The starting design was a 76-residue minibinder that laid two helices against the endoribonuclease YbeY from Polynucleobacter. Every structure here was computed, and every verdict on binding is a prediction from a modeled interface, not a measurement.

Target sequence: MPSQKYLVNTQFASTAIQNKWEPLLANAQLKKWIKAACKLPFEFTLRLVNAKEGLALNQAYRDGDHATNILTFSLNDEDSDLTKDTILADFVFCMPVIEKEAKAQGKEVLHHFIHLLVHGVLHAQGFDHEDPIEAEAMEALEIAILHRLKLENPYI

Starting binder sequence: MLSMSEKREVRKIARKLYEKYDENPEIIKVIKFLYDVAMGVEGPEPPSEELVEAVEKALDPEERELLRELVEEARA

The two are predicted to dock like this:
């Protein structure tokens, strides 16, 4: 059997973010969560940022006036065989936004982060949520994945 | 249209440049350019020559050559 590659690189925008989050985001743990959502080989970078950098990125990409929770850069080209090819993507997580959302929703911050990671990983594999049928199917898959990770349904 | 190998190099460059964000927030413009090219965005806005020169110092010779090639193509 040929060797399979499951590569996750984590990048923290500051020492403060690293000190707070790195103990919860060990490489093996990240791979466990991602493998629940992606059975193909993958090469991902997860960058955790503060609100200043998150705003700067959102302004550059979406002309927005506020930071967003996650930015996803899906890098497989259109002719990739997403049933066989390695999934290549990078993600930026704005941790203050994620914390605020988790607090507002009464969720554990780590559980909200894991949900956003699963969502981004599904998106990188070509799942889409722009029309209602696709959105419902994607939500159902997210719920099933999170349930296998022993996490609550984020949509109730 | 970049090959997968070139996309991996673009990602490596972006990771290195992110480490310099606190020193030079304008680096976001280079990172955006690199991801725009890698994602196949039409007509990506190239960064200024001054900014390219500033970020090259953090890059290996192969990475610098790729960055210059992409910038030159976008400026043409």
């Amino acid at each position: 059997m040929p060797s399979q590659k499951y590569l996750v690189n984590t990048q923290f925008a500051s020492t403060a973010i690293q000190n707070k989050w790195e103990p919860l985001l060990a490489n093996a743990q990240l791979k466990k969560w991602i493998k629940a959502a992606c059975k193909l080989p993958f090469e991902f970078t997860l960058r955790l940022v503060n609100a200043k950098e998150g705003l700067a990125l959102n302004q550059a990409y979406r002309d927005g006036d506020h930071a967003t929770n996650i930015l996803t850069f899906s890098l497989n080209d259109e002719d990739s065989d997403l049933t066989k090819d390695t999934i290549l993507a990078d993600f930026v997580f704005c941790m203050p936004v994620i914390e605020k959302e988790a607090k507002a929703q009464g969720k554990e911050v780590l559980h909200h982060f894991i949900h956003l990671l699963v969502h981004g990983v599904l998106h990188a594999q070509g799942f889409d949520h722009e029309d209602p049928i696709e959105a419902e199917a994607m939500e159902a898959l997210e719920i099933a994945i999170l349930h296998r990770l022993k996490l609550e349904n984020p949509y109730i | 249209m970049l090959s997968m190998s070139e996309k991996r190099e673009v990602r490596k460059i972006a990771r290195k440049l992110y480490e310099k964000y606190d020193e030079n927030p304008e680096i976001i413009k280079v990172i955006k350019f690199l991801y725009d090219v890698a994602m196949g965005v039409e007509g990506p806005e190239p960064p200024s020559e001054e900014l390219v020169e500033a970020v090259e110092k953090a890059l290996d010779p192969e990475e610098r050559e790729l960055l210059r090639e992409l910038v030159e193509e976008a400026r043409a």

The binder's first helix ran across the target's strands, with Arg11 reaching the target's acidic Glu43 and Asp90. Its second helix rested on a target helix around Leu57 and Tyr61 and covered the target's Phe73. Each variant was built on the best design so far, called the reference, and every swap was in the binder.

The first variant changed Ile28 to Leu and Tyr35 to Phe, both in the second helix. Ile28 had touched target Leu57, while Tyr35 had lain against target Phe73 and Leu75 and hydrogen-bonded to Asp90. With these swaps, the complex was predicted to be far less stable. No reliable pose emerged. Phe lacks the hydroxyl needed to bond to Asp90, a plausible cause, although Leu28 could also have contributed.

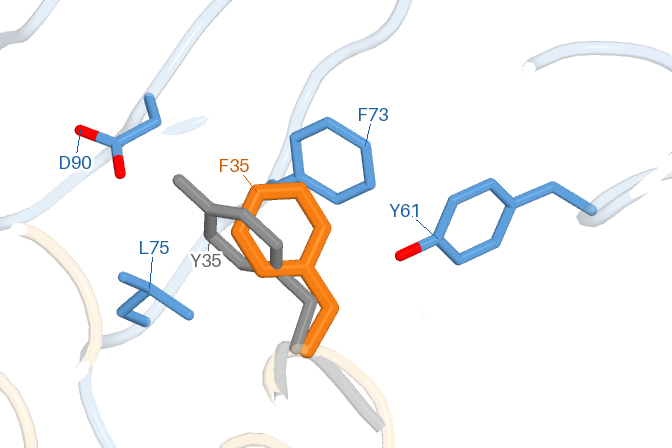
Tyr35 to Phe, overlaid on the reference pose, with the old side chain gray, the new one orange, and target Tyr61, Phe73, Leu75 and Asp90 blue. These views use one predicted model apiece and draw its polar contacts as dashes; a bond that most other predictions lack is treated as absent in the text.

The next changed Lys32 to Arg and Asp36 to Gly. Lys32 had rested on target Ala60 and Tyr61, and Asp36 had only grazed Tyr61. Judged against the reference, the modeled hold was much looser. The binder could not be placed with confidence. Glycine may have weakened the helix, or arginine's broad tip may have fitted poorly.

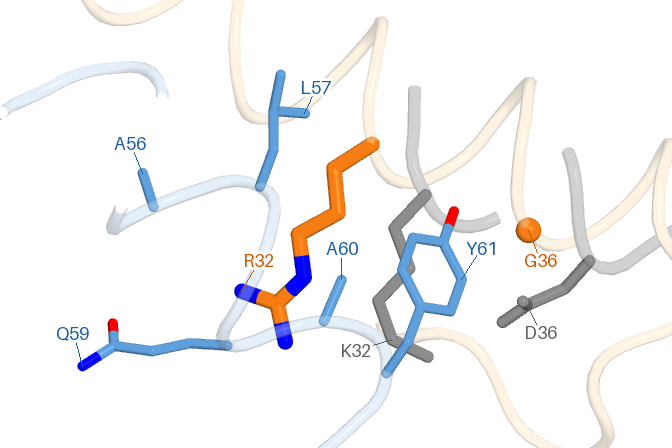
Lys32 to Arg and Asp36 to Gly, near target Ala60 and Tyr61.

In the first helix, Arg8 to Lys was paired with Tyr18 to Leu. Arg8 had formed a salt bridge with target Glu43, and Tyr18 had sat against target Arg47, Glu53 and Leu57. The reference was predicted to remain by far the better binder. The variant had no dependable pose. Lysine kept the charge, which made the missing ring a suspect, but the swaps were not separated.

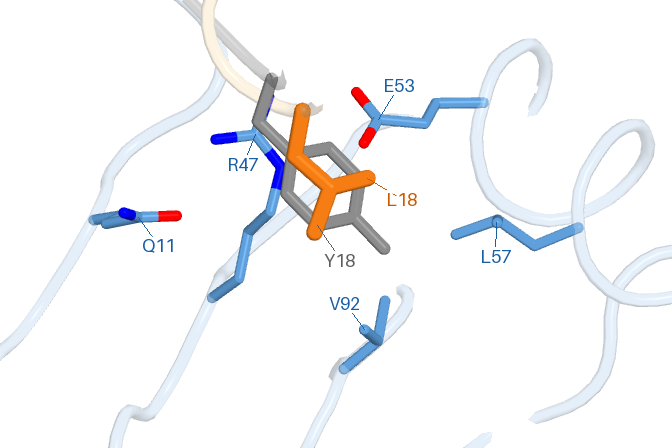
Tyr18 to Leu, among target Arg47, Glu53, Leu57 and Val92.

Arg11 to Gln came with Tyr18 to Lys. Besides its salt bridges, Arg11 had hydrogen-bonded to target Thr45 and the Glu43 backbone, while Tyr18 had covered target Leu57. I'd call this pair a heavy loser for predicted binding. No trustworthy contacts could be read. Lys18 may have been repelled by target Arg47, and the effect of Gln11 could not be judged separately.

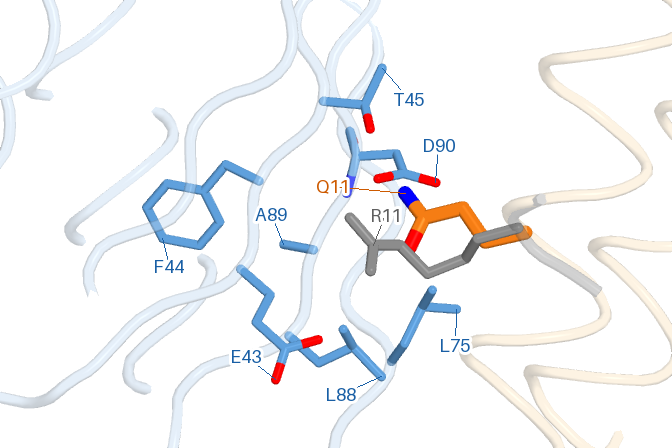
Arg11 to Gln, overlaid on the reference pose beside target Glu43, Thr45 and Asp90.

Another variant changed Lys7 to Val and Tyr18 to Asp. Lys7 had hydrogen-bonded to the backbone of target Leu75, and Tyr18 had leaned on target Glu53 and Leu57. Predicted binding went down sharply, and the binder found no convincing position. Valine's side chain cannot make that bond, and aspartate probably suited neither an acidic neighbor nor a greasy one.

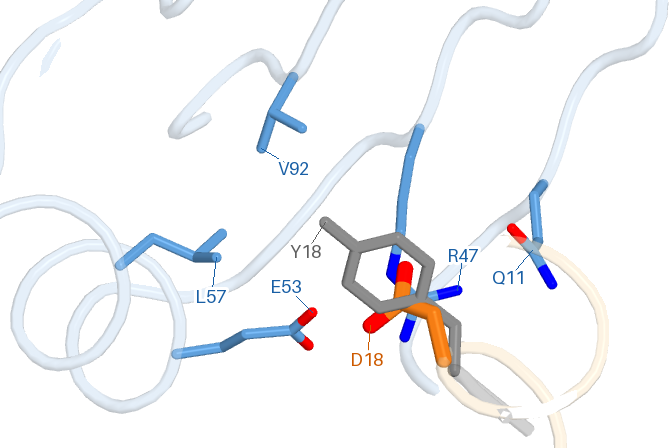
Tyr18 to Asp, overlaid on the reference pose near target Arg47, Glu53 and Leu57.

Met4 to Trp and Arg8 to Tyr altered the start of the first helix, where Met4 had touched target Leu88 and Arg8 had paired with target Glu43. The resulting complex was expected to be much less stable. Its arrangement was uncertain. Losing the salt bridge may have mattered, as may placing two bulky rings one turn apart.

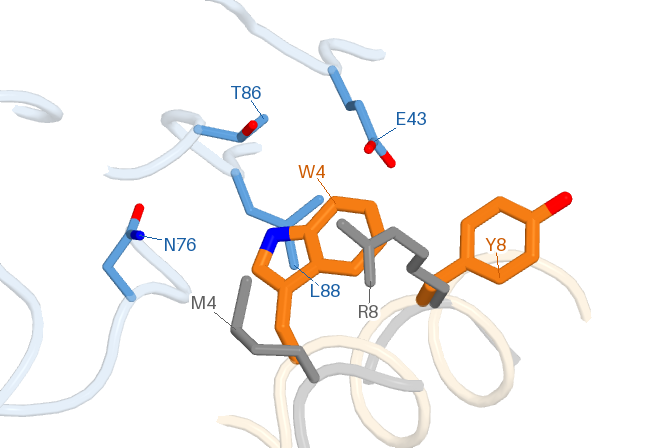
Met4 to Trp and Arg8 to Tyr, overlaid on the reference pose by target Glu43 and Leu88.

Lys32 to Glu was tried alone, reversing the charge that lay over target Ala60 and Tyr61. Compared with the reference, its computed grip was far looser. No credible pose was found. Those target residues are uncharged, so the contacts did not readily explain this, though glutamate offers a shorter nonpolar stem to lay against a ring.

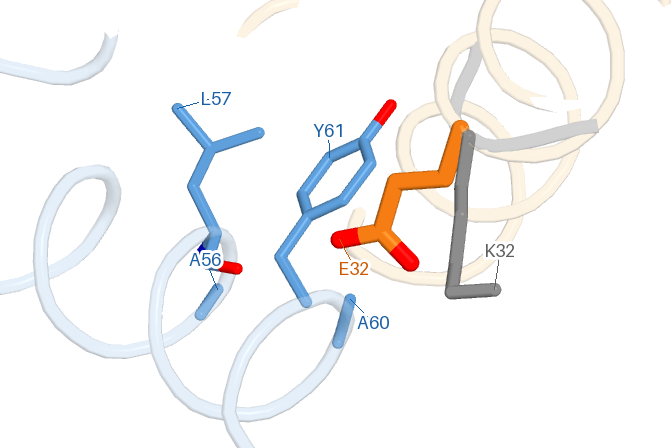
Lys32 to Glu, overlaid on the reference pose next to target Ala60 and Tyr61.

Met4 to Trp was then combined with Tyr18 to Trp. Met4 had touched target Leu88, and Tyr18 had met target Arg47, Glu53 and Leu57. The reference was outperformed in the prediction, and this variant took its place. Trp4 touched target Glu43 as well as Leu88. Trp18 kept Arg47 and Leu57, reached target Val92 and hydrogen-bonded to Glu53, while binder Arg11 lost its contacts with Thr45 and Leu88. The larger ring at 18 may have filled its site better, but this pair alone could not assign the credit.

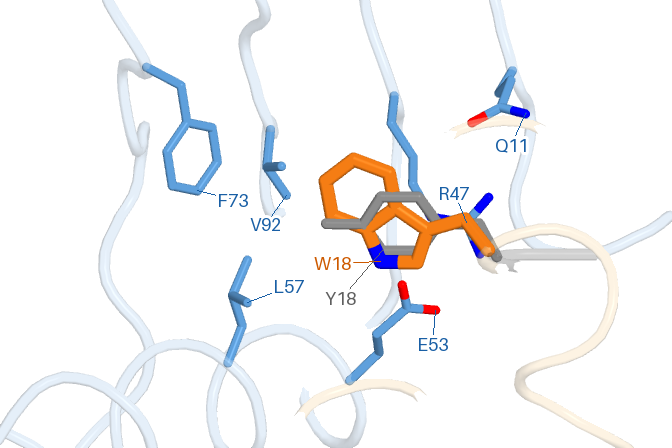
Tyr18 to Trp, among target Arg47, Glu53, Leu57 and Val92.

On that reference, Trp18 to Tyr was joined by Met39 to Lys. Trp18 had reached target Val92, and Met39, in the second helix, had rested on target Phe73. I'd count the combination a loser for predicted binding, by a wide margin. It gave no reliable pose. Either swap could have removed useful nonpolar contact.

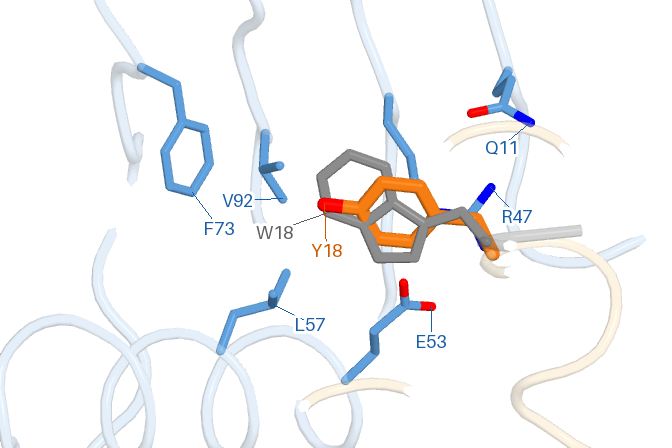
Trp18 to Tyr, near target Arg47, Leu57 and Val92.

Trp18 to Tyr was also made by itself, replacing the ring that touched target Arg47, Leu57 and Val92. Modeled binding fell steeply, and the binder's placement became uncertain. Since this variant differed from the start only by Trp4, the earlier gain appeared to depend on Trp18.

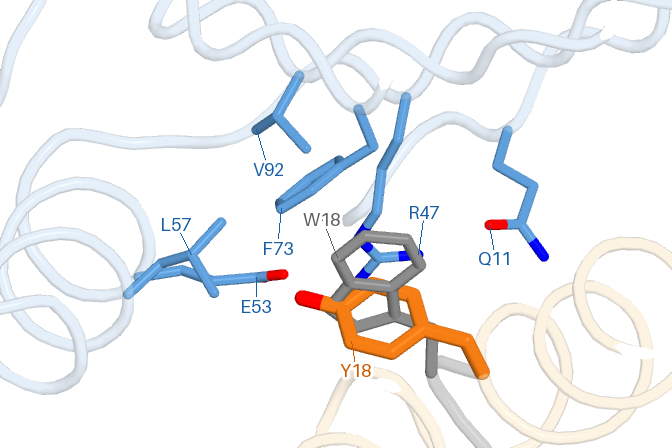
Trp18 to Tyr, overlaid on the reference pose by target Arg47, Glu53 and Val92.

Met39 to Lys alone changed the binder's contact at target Phe73. With lysine there, the complex was predicted to be far less stable. No pose could be trusted. Both side chains are long and flexible, so the likely problem was a charge where the target's ring favored a nonpolar partner.

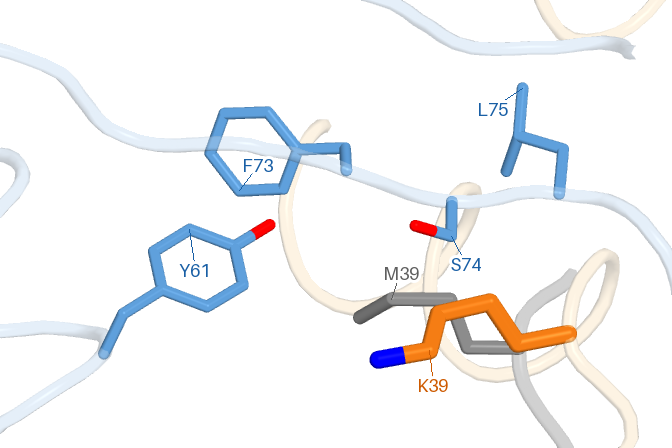
Met39 to Lys, beside target Phe73 and Leu75.

Tyr21 to Phe was next paired with Met39 to Lys. Tyr21, in the first helix, had touched target Glu53, and Met39 had touched target Phe73. Against the reference, the predicted hold was much looser. Again the binder lacked a dependable position. Lys39 had done as much alone, so this revealed little about Phe21.

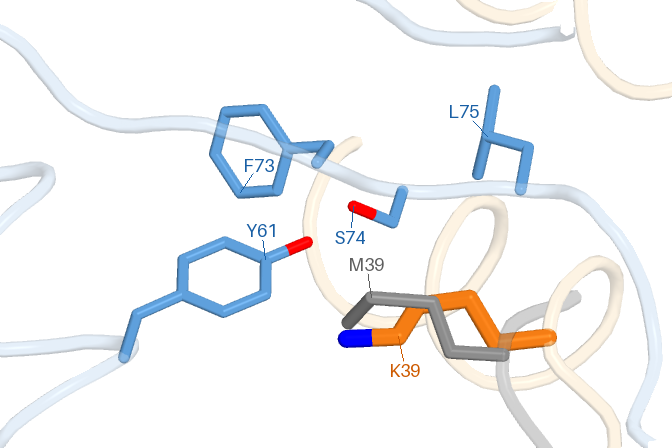
Met39 to Lys, with target Tyr61, Phe73, Ser74 and Leu75.

Trp4 to Leu shrank a side chain that had lain on target Glu43 and Leu88. The variant was predicted to outperform the reference and replaced it, carrying Leu4 and Trp18 forward. Leu4 kept only the Leu88 contact, but binder Lys7 and Arg11 now also touched Leu88. A compact nonpolar residue probably left its neighbors room to settle around that leucine.

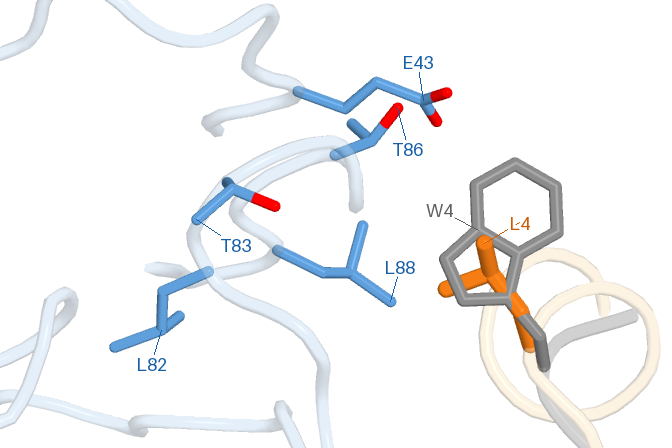
Trp4 to Leu, near target Glu43, Thr86 and Leu88.

Tyr21 to Phe, now alone, took the hydroxyl from the ring beside target Glu53. I'd call it a substantial loser for predicted binding. Phe21 made no consistent contact with the target. Binder Ile28 picked up target Ala56, and Arg11 stopped packing against target Asp90. These distant changes hinted that the binder had shifted, but did not explain so large a loss.

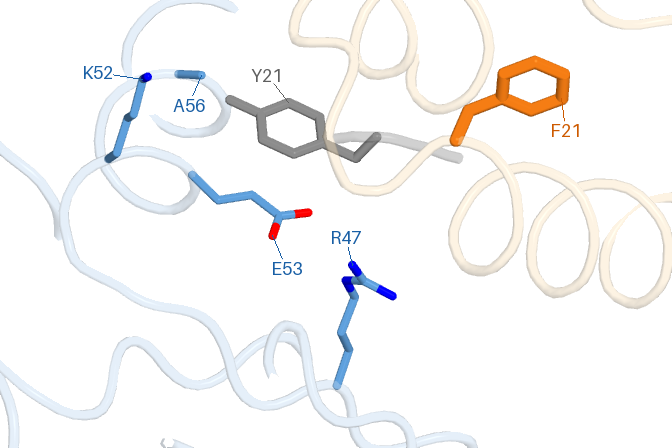
Tyr21 to Phe, beside target Lys52, Glu53 and Ala56.

Trp18 to Tyr was repeated with Leu4 in place. Trp18 had touched target Arg47, Leu57 and Val92 and hydrogen-bonded to Glu53. Computed binding went down a long way. Tyr18 lay against Arg47, Glu53 and Leu57, and binder Arg15 gained a hydrogen bond to target Thr45, but the Val92 contact and the bond to Glu53 were gone. Tyrosine's polar tip may have been a poorer match for this partly nonpolar site.

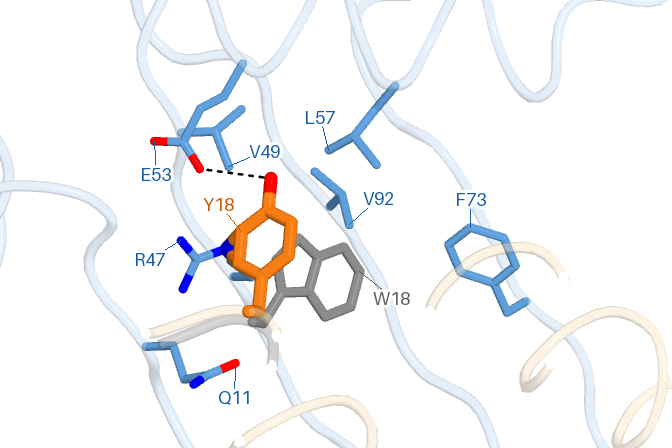
Trp18 to Tyr, among target Arg47, Glu53, Leu57 and Val92.

Arg11 to Gln was then made with Trp18 to Phe. Arg11 had formed salt bridges with target Glu43 and Asp90, and Trp18 had spanned target Arg47, Glu53, Leu57 and Val92. With both swaps, the complex was predicted to be more stable, and it became the reference. Binder Gln11 hydrogen-bonded to Asp90 and to the backbones of target Glu43 and Ala89. Phe18 lay against Arg47 and Leu57, its backbone bonding to Arg47. Binder Arg15 gained contacts with target Asn9 and Thr45, and Ile28 with target Ala56, while Lys7 left target Leu88.

Glutamine's amide can both donate and accept hydrogen bonds, which may have made up for the salt bridges. Neither swap was isolated, but the earlier loss with Gln11 now seemed more likely to reflect its partner, Lys18. Reaching Val92 and bonding to Glu53 from position 18 were apparently dispensable here.

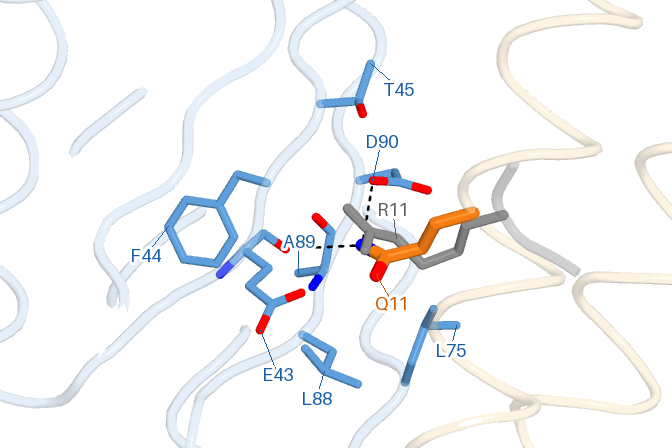
Arg11 to Gln, with target Glu43, Leu75, Ala89 and Asp90.

Tyr35 to His replaced the ring that rested on target Phe73 and hydrogen-bonded to Asp90. Judged against the reference, the modeled hold was far looser. Yet His35 kept both contacts and added a hydrogen bond to target Tyr61, although binder Gln11 no longer packed against Asp90. The contacts did not fully explain the drop. Perhaps the shorter, more polar ring kept its bonds at the cost of a poorer fit.

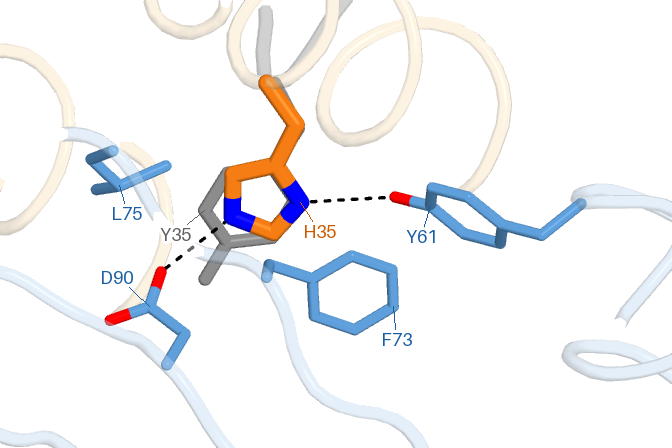
Tyr35 to His, among target Tyr61, Phe73 and Asp90.

Tyr21 to Phe was tried on this reference too, where Tyr21 still touched target Glu53. The variant was predicted to roughly match the reference, which was kept. Phe21 touched both Glu53 and target Ala56. The same swap had been costly before Gln11 and Phe18 arrived, so the hydroxyl's value seemed to depend on the rest of the interface.

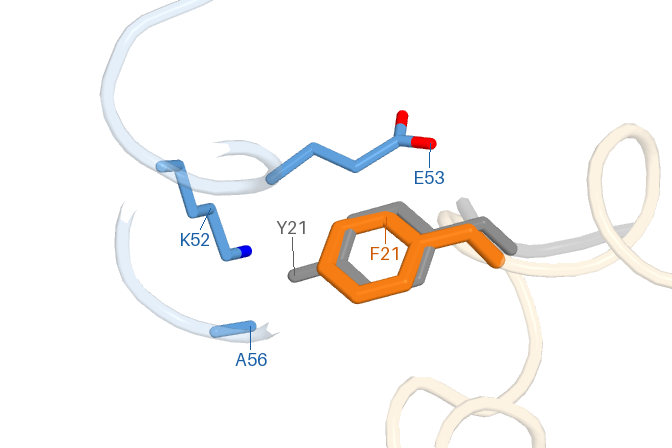
Tyr21 to Phe, near target Lys52, Glu53 and Ala56.

The best design overall differed from the start by Met4 to Leu, Arg11 to Gln and Tyr18 to Phe. It was predicted to bind far better than the starting design, with a confidently modeled interface.

Final binder sequence: MLSLSEKREVQKIARKLFEKYDENPEIIKVIKFLYDVAMGVEGPEPPSEELVEAVEKALDPEERELLRELVEEARA

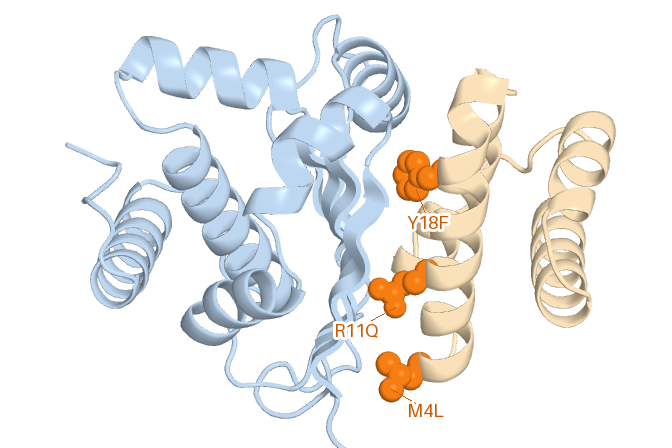
The final complex, with the target pale blue, the binder pale orange, and side chains that differ from the start as orange spheres.

For this target, the predictions favored a first helix with a compact nonpolar residue at 4 against target Leu88, and glutamine at 11, bonding to the target's strand backbone and Asp90, together with phenylalanine at 18 over target Arg47 and Leu57. Tryptophan also beat tyrosine at 18, whereas leucine, lysine and aspartate appeared there only in losing pairs. Binder Lys7 and Arg8 formed salt bridges with target Asp77 and Glu43, and Arg15 bonded to target Thr45, though none of these was tested alone. Tyrosine was the safer choice at 21.

On the second helix, the predictions favored keeping Ile28 on target Leu57 (tested only in a pair), Lys32 over target Tyr61, Tyr35 between target Phe73 and Asp90, and nonpolar Met39 on Phe73. The clearest things to avoid there were glutamate at 32, histidine at 35 and lysine at 39, each of which sharply lowered predicted binding by itself.